The surface to be covered on this fimbrial-type adhesion domain-containing protein from Burkholderia ubonensis is a groove between two β-strands, with a hydrophobic floor and largely polar rims. A 75-residue minibinder lays its own strand along the groove and rests a helix beside it. All structures and binding effects described here are computed, and none is measured.

Target sequence: MLVAFGLPLASLQAAHAADDSGTVHFNGKVLANTCTLVANQINVDMGSVLAKDFKTAGTSGPNHDVPIQLTGCGSETTGATVTFKGTGDDVKPDYLKVGTGAADDATGIGIELLDKNNTEVALNQPSIDYGLKEGNNDLLFKARYISTAANVTAGNANSEAQFDIQYR

Starting binder sequence: STQRGFLFILDDGDENNLLVPMLSLARMLKEDGEDVDEVIEQILELLEEEDFSEFEKELTEEEREMLEEVRARAQ

Co-folded model of the target and the binder:
Amino acid sequence: MLVAFGLPLASLQAAHAADDSGTVHFNGKVLANTCTLVANQINVDMGSVLAKDFKTAGTSGPNHDVPIQLTGCGSETTGATVTFKGTGDDVKPDYLKVGTGAADDATGIGIELLDKNNTEVALNQPSIDYGLKEGNNDLLFKARYISTAANVTAGNANSEAQFDIQYR
Amino acid sequence: STQRGFLFILDDGDENNLLVPMLSLARMLKEDGEDVDEVIEQILELLEEEDFSEFEKELTEEEREMLEEVRARAQ
Repeated sequence: MLVAFGLPLASLQAAHAADDSGTVHFNGKVLANTCTLVANQINVDMGSVLAKDFKTAGTSGPNHDVPIQLTGCGSETTGATVTFKGTGDDVKPDYLKVGTGAADDATGIGIELLDKNNTEVALNQPSIDYGLKEGNNDLLFKARYISTAANVTAGNANSEAQFDIQYR
Repeated sequence: STQRGFLFILDDGDENNLLVPMLSLARMLKEDGEDVDEVIEQILELLEEEDFSEFEKELTEEEREMLEEVRARAQ
């Protein structure tokens, strides 16, 4: 229903997407300094890794892209941070925990999230600021398996998180 | 302002489906006092797109309880 002007119903006209034929209102003109998120669900296929390749704690597998793609960013949009919210690994809570809590879970391994500079993004903490330009922006993150113990066991290594984008 | 999405990390399993991870995420968000409405809507969309009757037999009790809560909200 956000077609053409993103705006109809204009209930408070202050709380959400733009709401009429293109211009704004008056209880304080708050133009959204936000973007349209292209895909609100990102699936990252991590492929296969061999437990024996993780020989000491802190051994990492290959990086996999986690692209958060934005369109329609307005001229007043200057930056954003992203927080990944999820269950932290029992040994390294900044890593995303794998498995379901079942006996067939992989053990001794978690998921590290990285920003565009290949610096760790701690789970449940905001990323560095990504500068935004008008129009299209790509907030690239990466994920990798990383061992938390010297002995990694094979098993279910799926995981999940919500990501929250905070605009400036 | 804040906008949100969902990230699923998938190993190389043949039977990967998103029901279990989405239920786990909903439980974590609820336990943390976060707003669960969007993840619940995604679970409902997934259930409309695919038949999970066989997988539902394999859910843990906690997963089943969360699924029942999701379905109750669709009422």

Numbering runs along each chain. The binder's strand, Thr2 to Leu10, forms backbone hydrogen bonds with the target's Asn40 to Met46 on one side and Ser159 to Ile165 on the other. Its side chains point alternately into the groove and away from it. Every substitution is made in the binder, on the running best, which begins as the starting design.

If Arg4Asn/Leu7Trp is made, binding to the target is likely to be much poorer. Arg4 lies against the target's Gln162, while Leu7 reaches into a pocket formed by the target's Ile42, Val66, Phe84 and Ala161. The variant yields no reliable model of the complex. An indole ring may be too large for the pocket, but this pair cannot separate that effect from the loss of arginine.

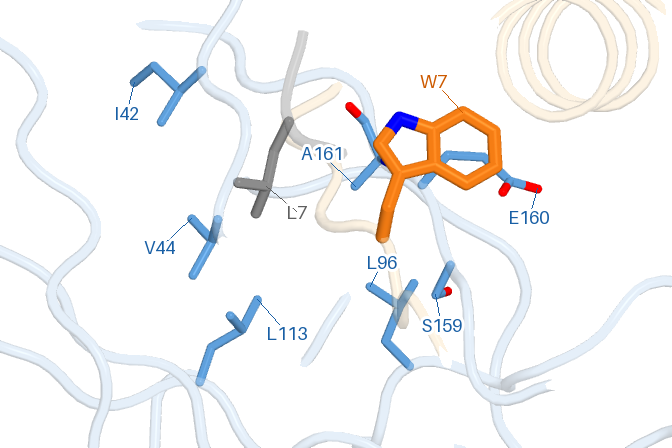
Leu7Trp laid onto the earlier design's pose near the target's Ile42, Val44 and Leu113, with the old side chain gray, the new one orange and target residues blue. Dashes in these pictures mark polar contacts in a single prediction; the description keeps to bonds found in a majority of the models.

With Phe8Leu, the running best is expected to be matched as a binder of the target. Phe8 lies between the target's Gln41 and Glu160. Leucine keeps Glu160, exchanges Gln41 for Asn43 and preserves the backbone bonds to Ile42 and Val44. An aromatic ring thus seems dispensable here, but the substitution is not retained.

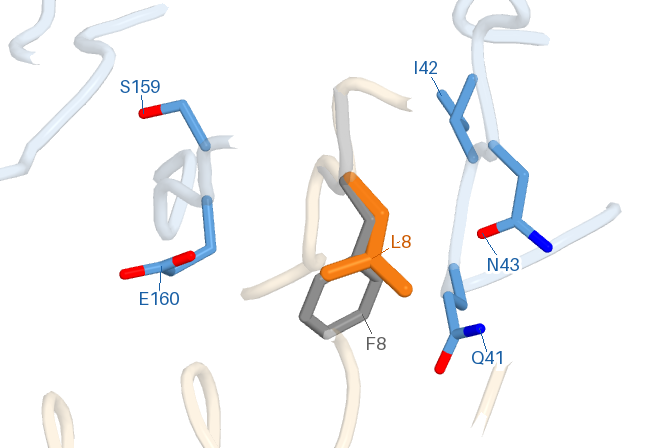
Phe8Leu among the target's Gln41, Asn43 and Glu160.

The bottom line on Gln3Thr is that predicted binding is essentially unaffected. Threonine keeps the hydrogen bonds that Gln3 makes to the target's Ile165 and Tyr167, and adds packing against both and against Leu37. The binder's Ser1, however, loses its bonds to the target's Gln166 and Tyr167. Gains and losses may cancel, and Gln3 stays.

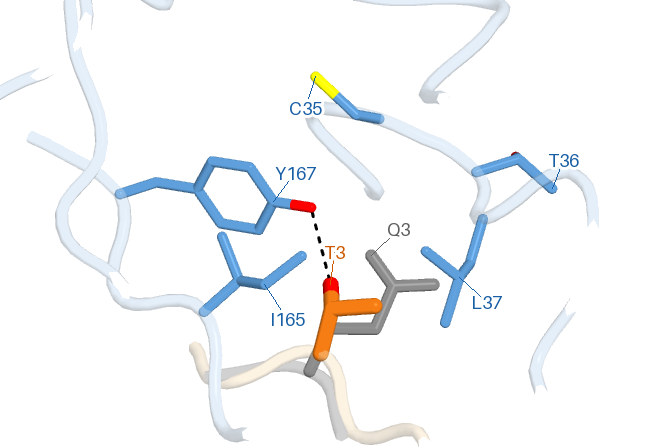
Gln3Thr beside the target's Leu37, Ile165 and Tyr167.

If Leu25Phe is made, binding is likely to be far poorer. Leu25 projects from the binder's first helix onto the target's Glu160 and Ala161. With phenylalanine, the binder cannot be placed on the target with confidence. A plausible inference is that the rigid ring does not fit between helix and target strand.

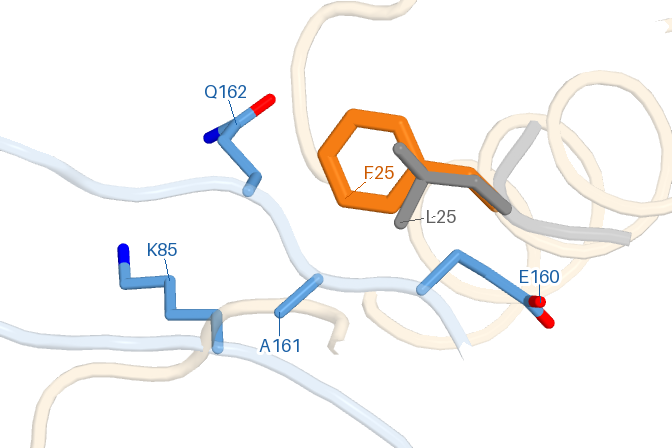
Leu25Phe laid onto the earlier design's pose, near the target's Glu160, Ala161 and Gln162.

If Leu7Gly goes ahead, the running best is predicted to be by far the better binder, and the variant has no dependable bound structure. Glycine removes the side chain that meets the target's Ile42, Val66, Phe84 and Ala161. This probably leaves a hydrophobic cavity and makes the middle of the strand more flexible.

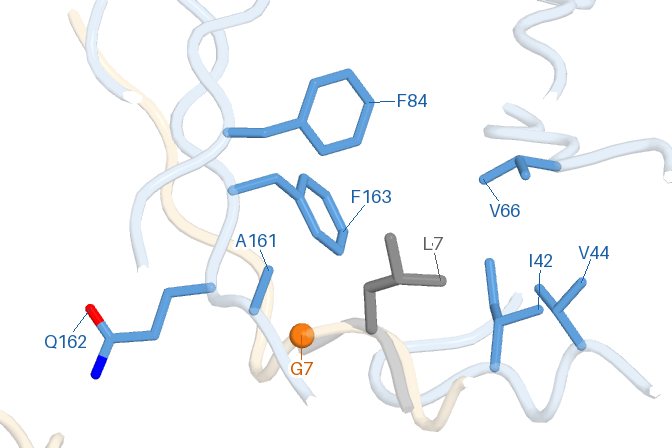
Leu7Gly with the target's Ile42, Val66, Phe84 and Ala161.

For Leu18Asn, the computed verdict is poorer binding. Leu18, in the first helix, only grazes the target's Gln41 and Asn43, and asparagine grazes Gln41 alone. Such marginal contacts explain little. The effect may be indirect, since asparagine favors helices less than leucine does, and the binder's Leu7 and Asp11 lose contact with the target's Ala161 and Ala157, respectively.

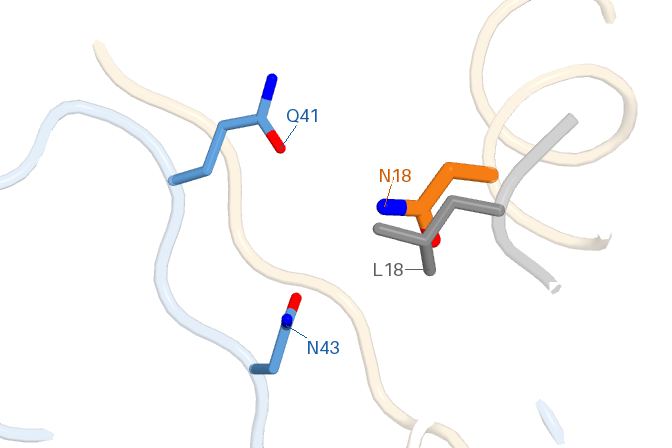
Leu18Asn near the target's Gln41 and Asn43.

If Leu7Trp is made alone, binding is likely to be much poorer. The close fit of Leu7 among the target's Ile42, Val66, Phe84 and Ala161 gives way to a complex too uncertain to interpret. Tryptophan is therefore enough to account for the earlier double variant's result. Taken with glycine, it suggests a pocket that needs filling but has limited room.

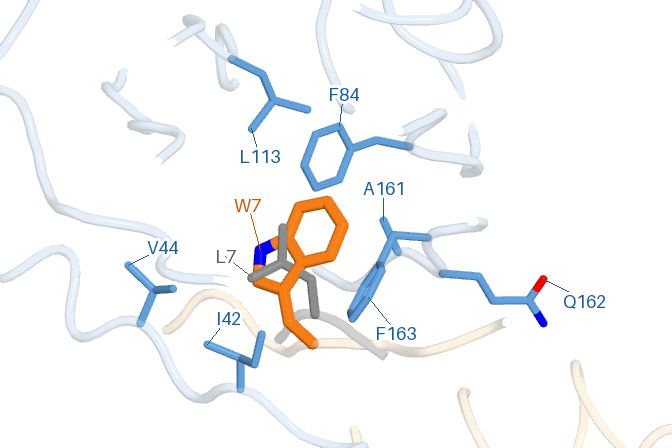
Leu7Trp among the target's Ile42, Val44, Phe84 and Leu113.

Thr2His is expected to bind about as well as the running best. Near the end of the strand, Thr2 rests on the target's Asp164 and hydrogen-bonds to Gln166. Histidine gives up both interactions and leans on Gln166 instead. This peripheral position apparently accepts either arrangement, and the starting design remains the running best.

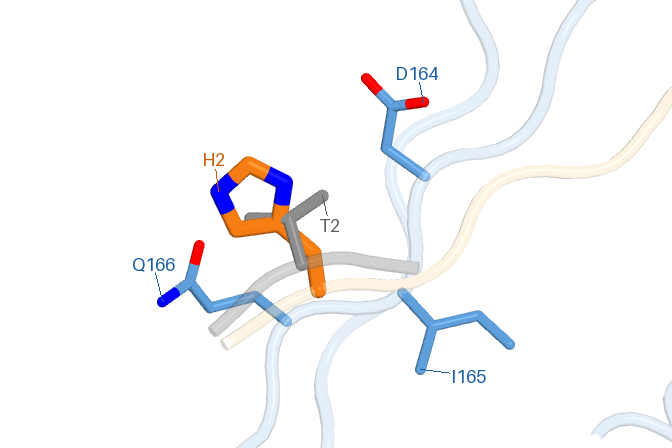
Thr2His beside the target's Asp164 and Gln166.

The bottom line on Leu7Met is improved predicted binding. Methionine keeps the packing on the target's Val66 and Phe84 and the backbone bond to Ala161, while trading side-chain contact with Ile42 and Ala161 for Val44 and Leu113. Its slender, flexible chain probably reaches farther into the pocket without the bulk of tryptophan. The binder's Arg4 also gains a salt bridge to the target's Asp164. This variant becomes the running best.

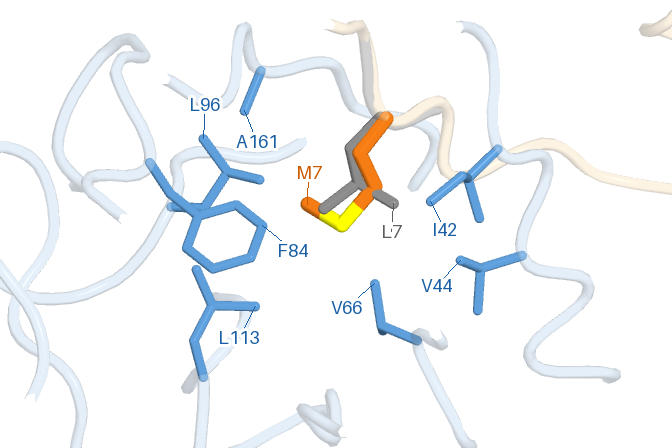
Leu7Met among the target's Val44, Val66, Phe84 and Leu113.

If Pro21Leu/Leu25Ala is made, binding is likely to be poorer. In the helix, position 21 moves its contact from the target's Glu160 to Asn158 and Ser159. Leu25, which covers the target's Ala161 and Gln162 in the running best, shrinks to an alanine that scarcely reaches Glu160. The salt bridge from the binder's Arg4 also disappears. Lost packing at position 25 is a plausible cause, though the substitutions are not tested singly.

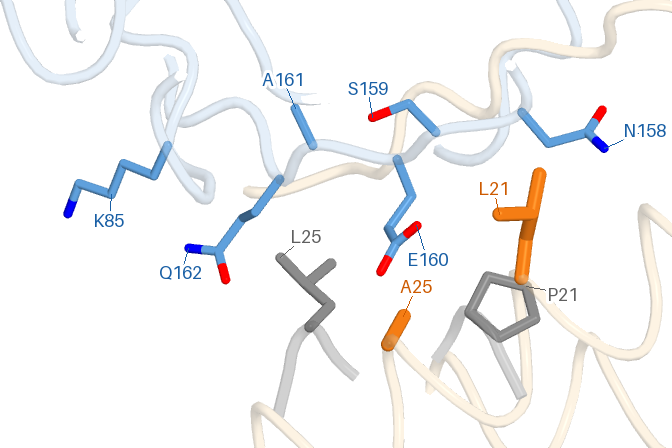
Pro21Leu/Leu25Ala along the target's Asn158 to Gln162.

If Leu10Ile/Pro21Leu goes ahead, the running best is predicted to be outperformed. Leu10 touches the target's Asn158, whereas Ile10 packs on Asn43 and makes a backbone bond to Val44. Leu21 keeps proline's contact with the target's Glu160 and adds Asn158 and Ser159. Branched isoleucine suits a strand and leucine suits a helix, so either or both may contribute. Both are carried forward, even though the binder's Asp11 now approaches the like-charged Asp45 of the target. The result also strengthens the suspicion that Ala25 harmed the previous pair.

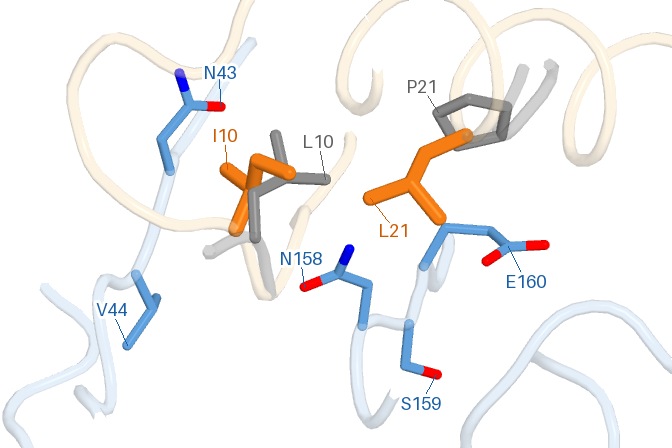
Leu10Ile/Pro21Leu with the target's Asn43, Val44, Asn158, Ser159 and Glu160.

For Arg4Leu, the computed result is much poorer binding. Arg4 packs on the target's Gln162, while leucine rests on Asp164, and the binder's Glu34 loses its hydrogen bond to Gln162. A long, positive side chain probably suits this polar rim better than a hydrocarbon beside a carboxylate. The running best shows no Arg4 salt bridge at this stage, however, so a broken ion pair cannot simply be blamed.

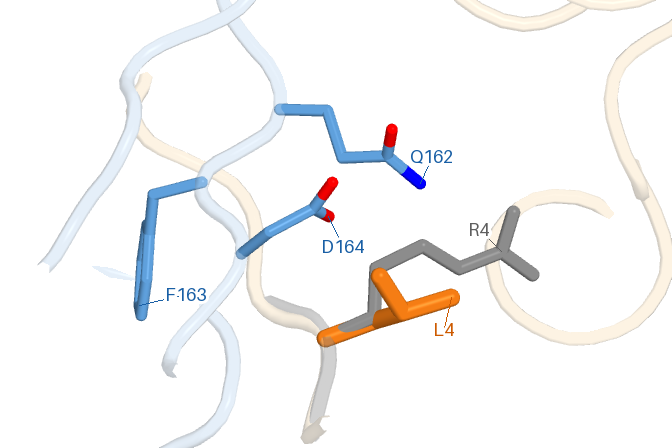
Arg4Leu beside the target's Gln162 and Asp164.

If Ile10Thr is made, binding is likely to be poorer. Threonine keeps the backbone bond to the target's Val44 and adds one to Met46, but exchanges packing on Asn43 for Asn158. Both residues are β-branched, so the difference may lie in the larger nonpolar surface that isoleucine shares with leucine. The added hydrogen bond apparently does not compensate.

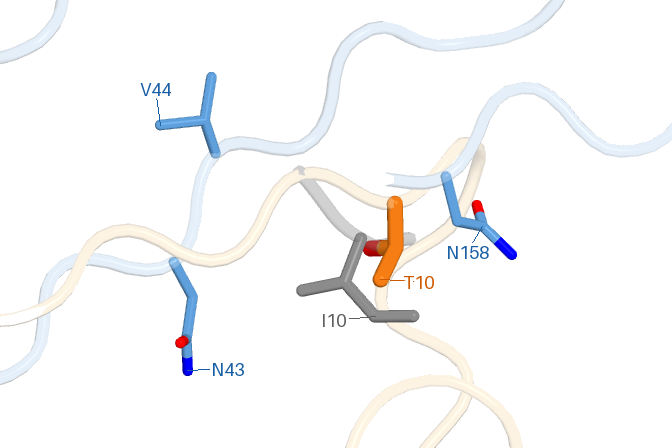
Ile10Thr with the target's Asn43, Val44 and Asn158.

Should Asp12Asn go ahead, the running best is expected to remain the far better binder. In the loop after the strand, Asp12 lies against the target's Asp45 and makes a backbone hydrogen bond to it. Asparagine keeps the contact but loses the bond. Removing a negative charge beside another might seem helpful, and the contacts do not fully explain so large a penalty.

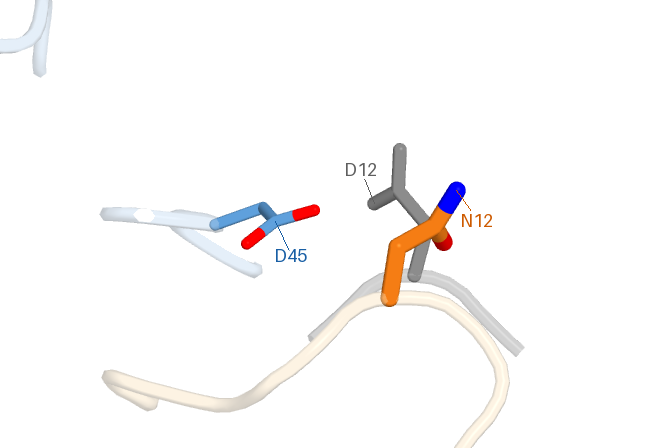
Asp12Asn beside the target's Asp45.

The bottom line on Ile9Gln is much poorer predicted binding. Ile9 points into the groove among the target's Val44, Met46, Ile111 and Ser159. Glutamine loses Val44 but keeps the others, along with the backbone bond to Ser159. The likely cost is burying a polar amide among mostly hydrophobic neighbors, which shows how similar contacts can conceal unsuitable chemistry.

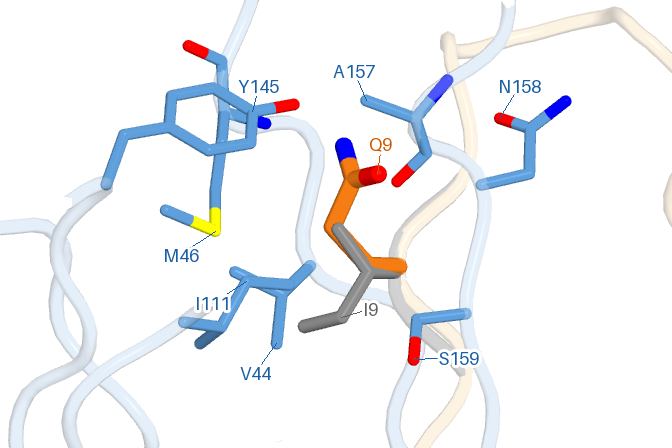
Ile9Gln among the target's Val44, Met46, Ile111 and Ser159.

If Gly5Leu/Phe8Trp is made, binding is likely to be far poorer, and no trustworthy complex emerges. Gly5 pairs with the backbone of the target's Phe163 and, by the strand's alternation, faces the groove, where a side chain may not fit. Tryptophan could also crowd the target's Gln41 and Glu160, which flank Phe8. Neither substitution can be singled out.

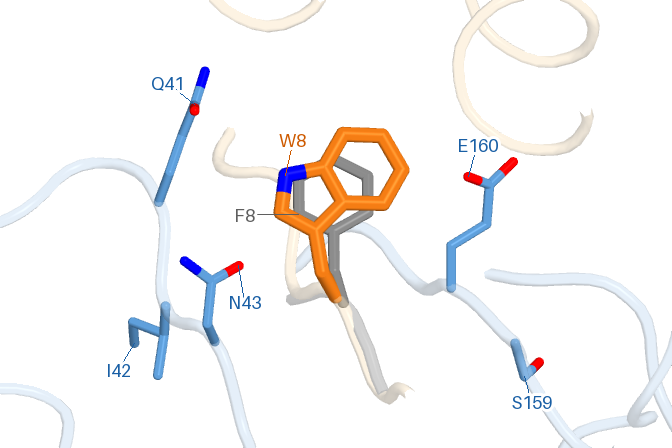
Phe8Trp, from the Gly5Leu/Phe8Trp variant, near the target's Gln41, Asn43 and Glu160.

If Glu34His goes ahead, the running best is expected to be outperformed as a binder of the target. Glu34, in the loop after the first helix, hydrogen-bonds to the target's Gln162, whereas histidine packs against Lys85. The binder's Arg4 regains its salt bridge to the target's Asp164, and Thr2 its hydrogen bond to Gln166. Removing a nearby negative charge may free the arginine to face the target, although that bridge has also formed with Glu34 present. The substitution is kept.

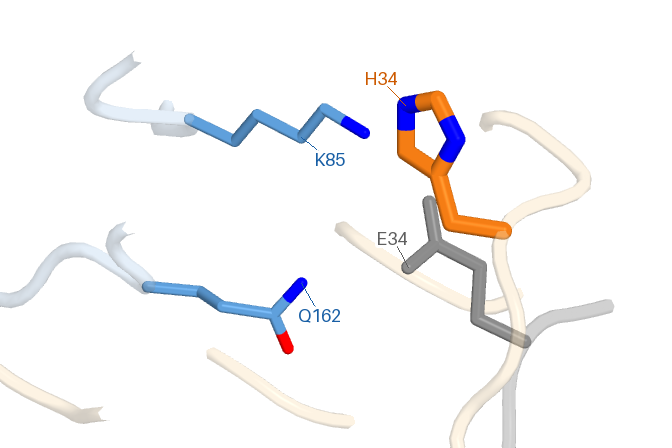
Glu34His near the target's Lys85 and Gln162.

The best design overall carries Leu7Met/Leu10Ile/Pro21Leu/Glu34His. It has a confidently modelled interface and is predicted to bind far better than the starting design.

Final binder sequence: STQRGFMFIIDDGDENNLLVLMLSLARMLKEDGHDVDEVIEQILELLEEEDFSEFEKELTEEEREMLEEVRARAQ

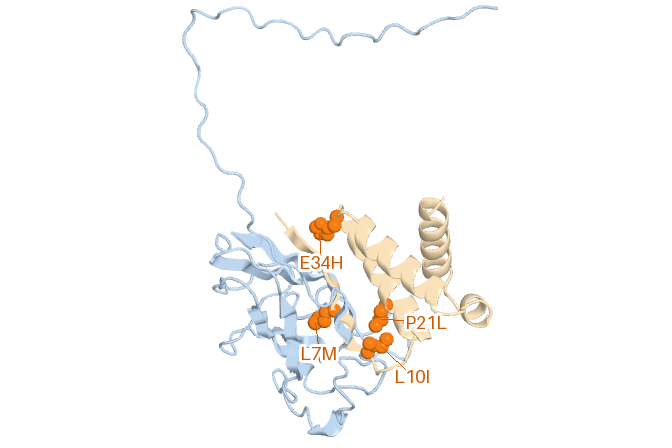
The final complex, with the target pale blue, the binder pale orange and the side chains that differ from the start as orange spheres.

The predictions favor a binder whose strand pairs with both edges of the groove and fills its floor with hydrophobic side chains of moderate size. Binder position 7 does best with methionine, reaching the target's Val66, Phe84 and Leu113, and position 9 with isoleucine, against Val44, Met46 and Ile111. Gly5 is prudently left alone, although it is never varied singly. Along the rims, the models favor arginine at binder position 4, a nonpolar residue such as isoleucine at 10, aspartate at 12 and histidine at 34. In the helix they favor leucine at 18 and 25, and at 21 in combination with Ile10. Positions 2, 3 and 8 accept histidine, threonine and leucine, respectively, with little predicted change.

The predictions argue against emptying or overfilling the pocket at binder position 7, placing polar side chains at 9, 10 or 18, putting leucine at 4 or neutralizing Asp12. They also disfavor an aromatic ring at 25 and, less certainly, a side chain there too short to reach across to the target.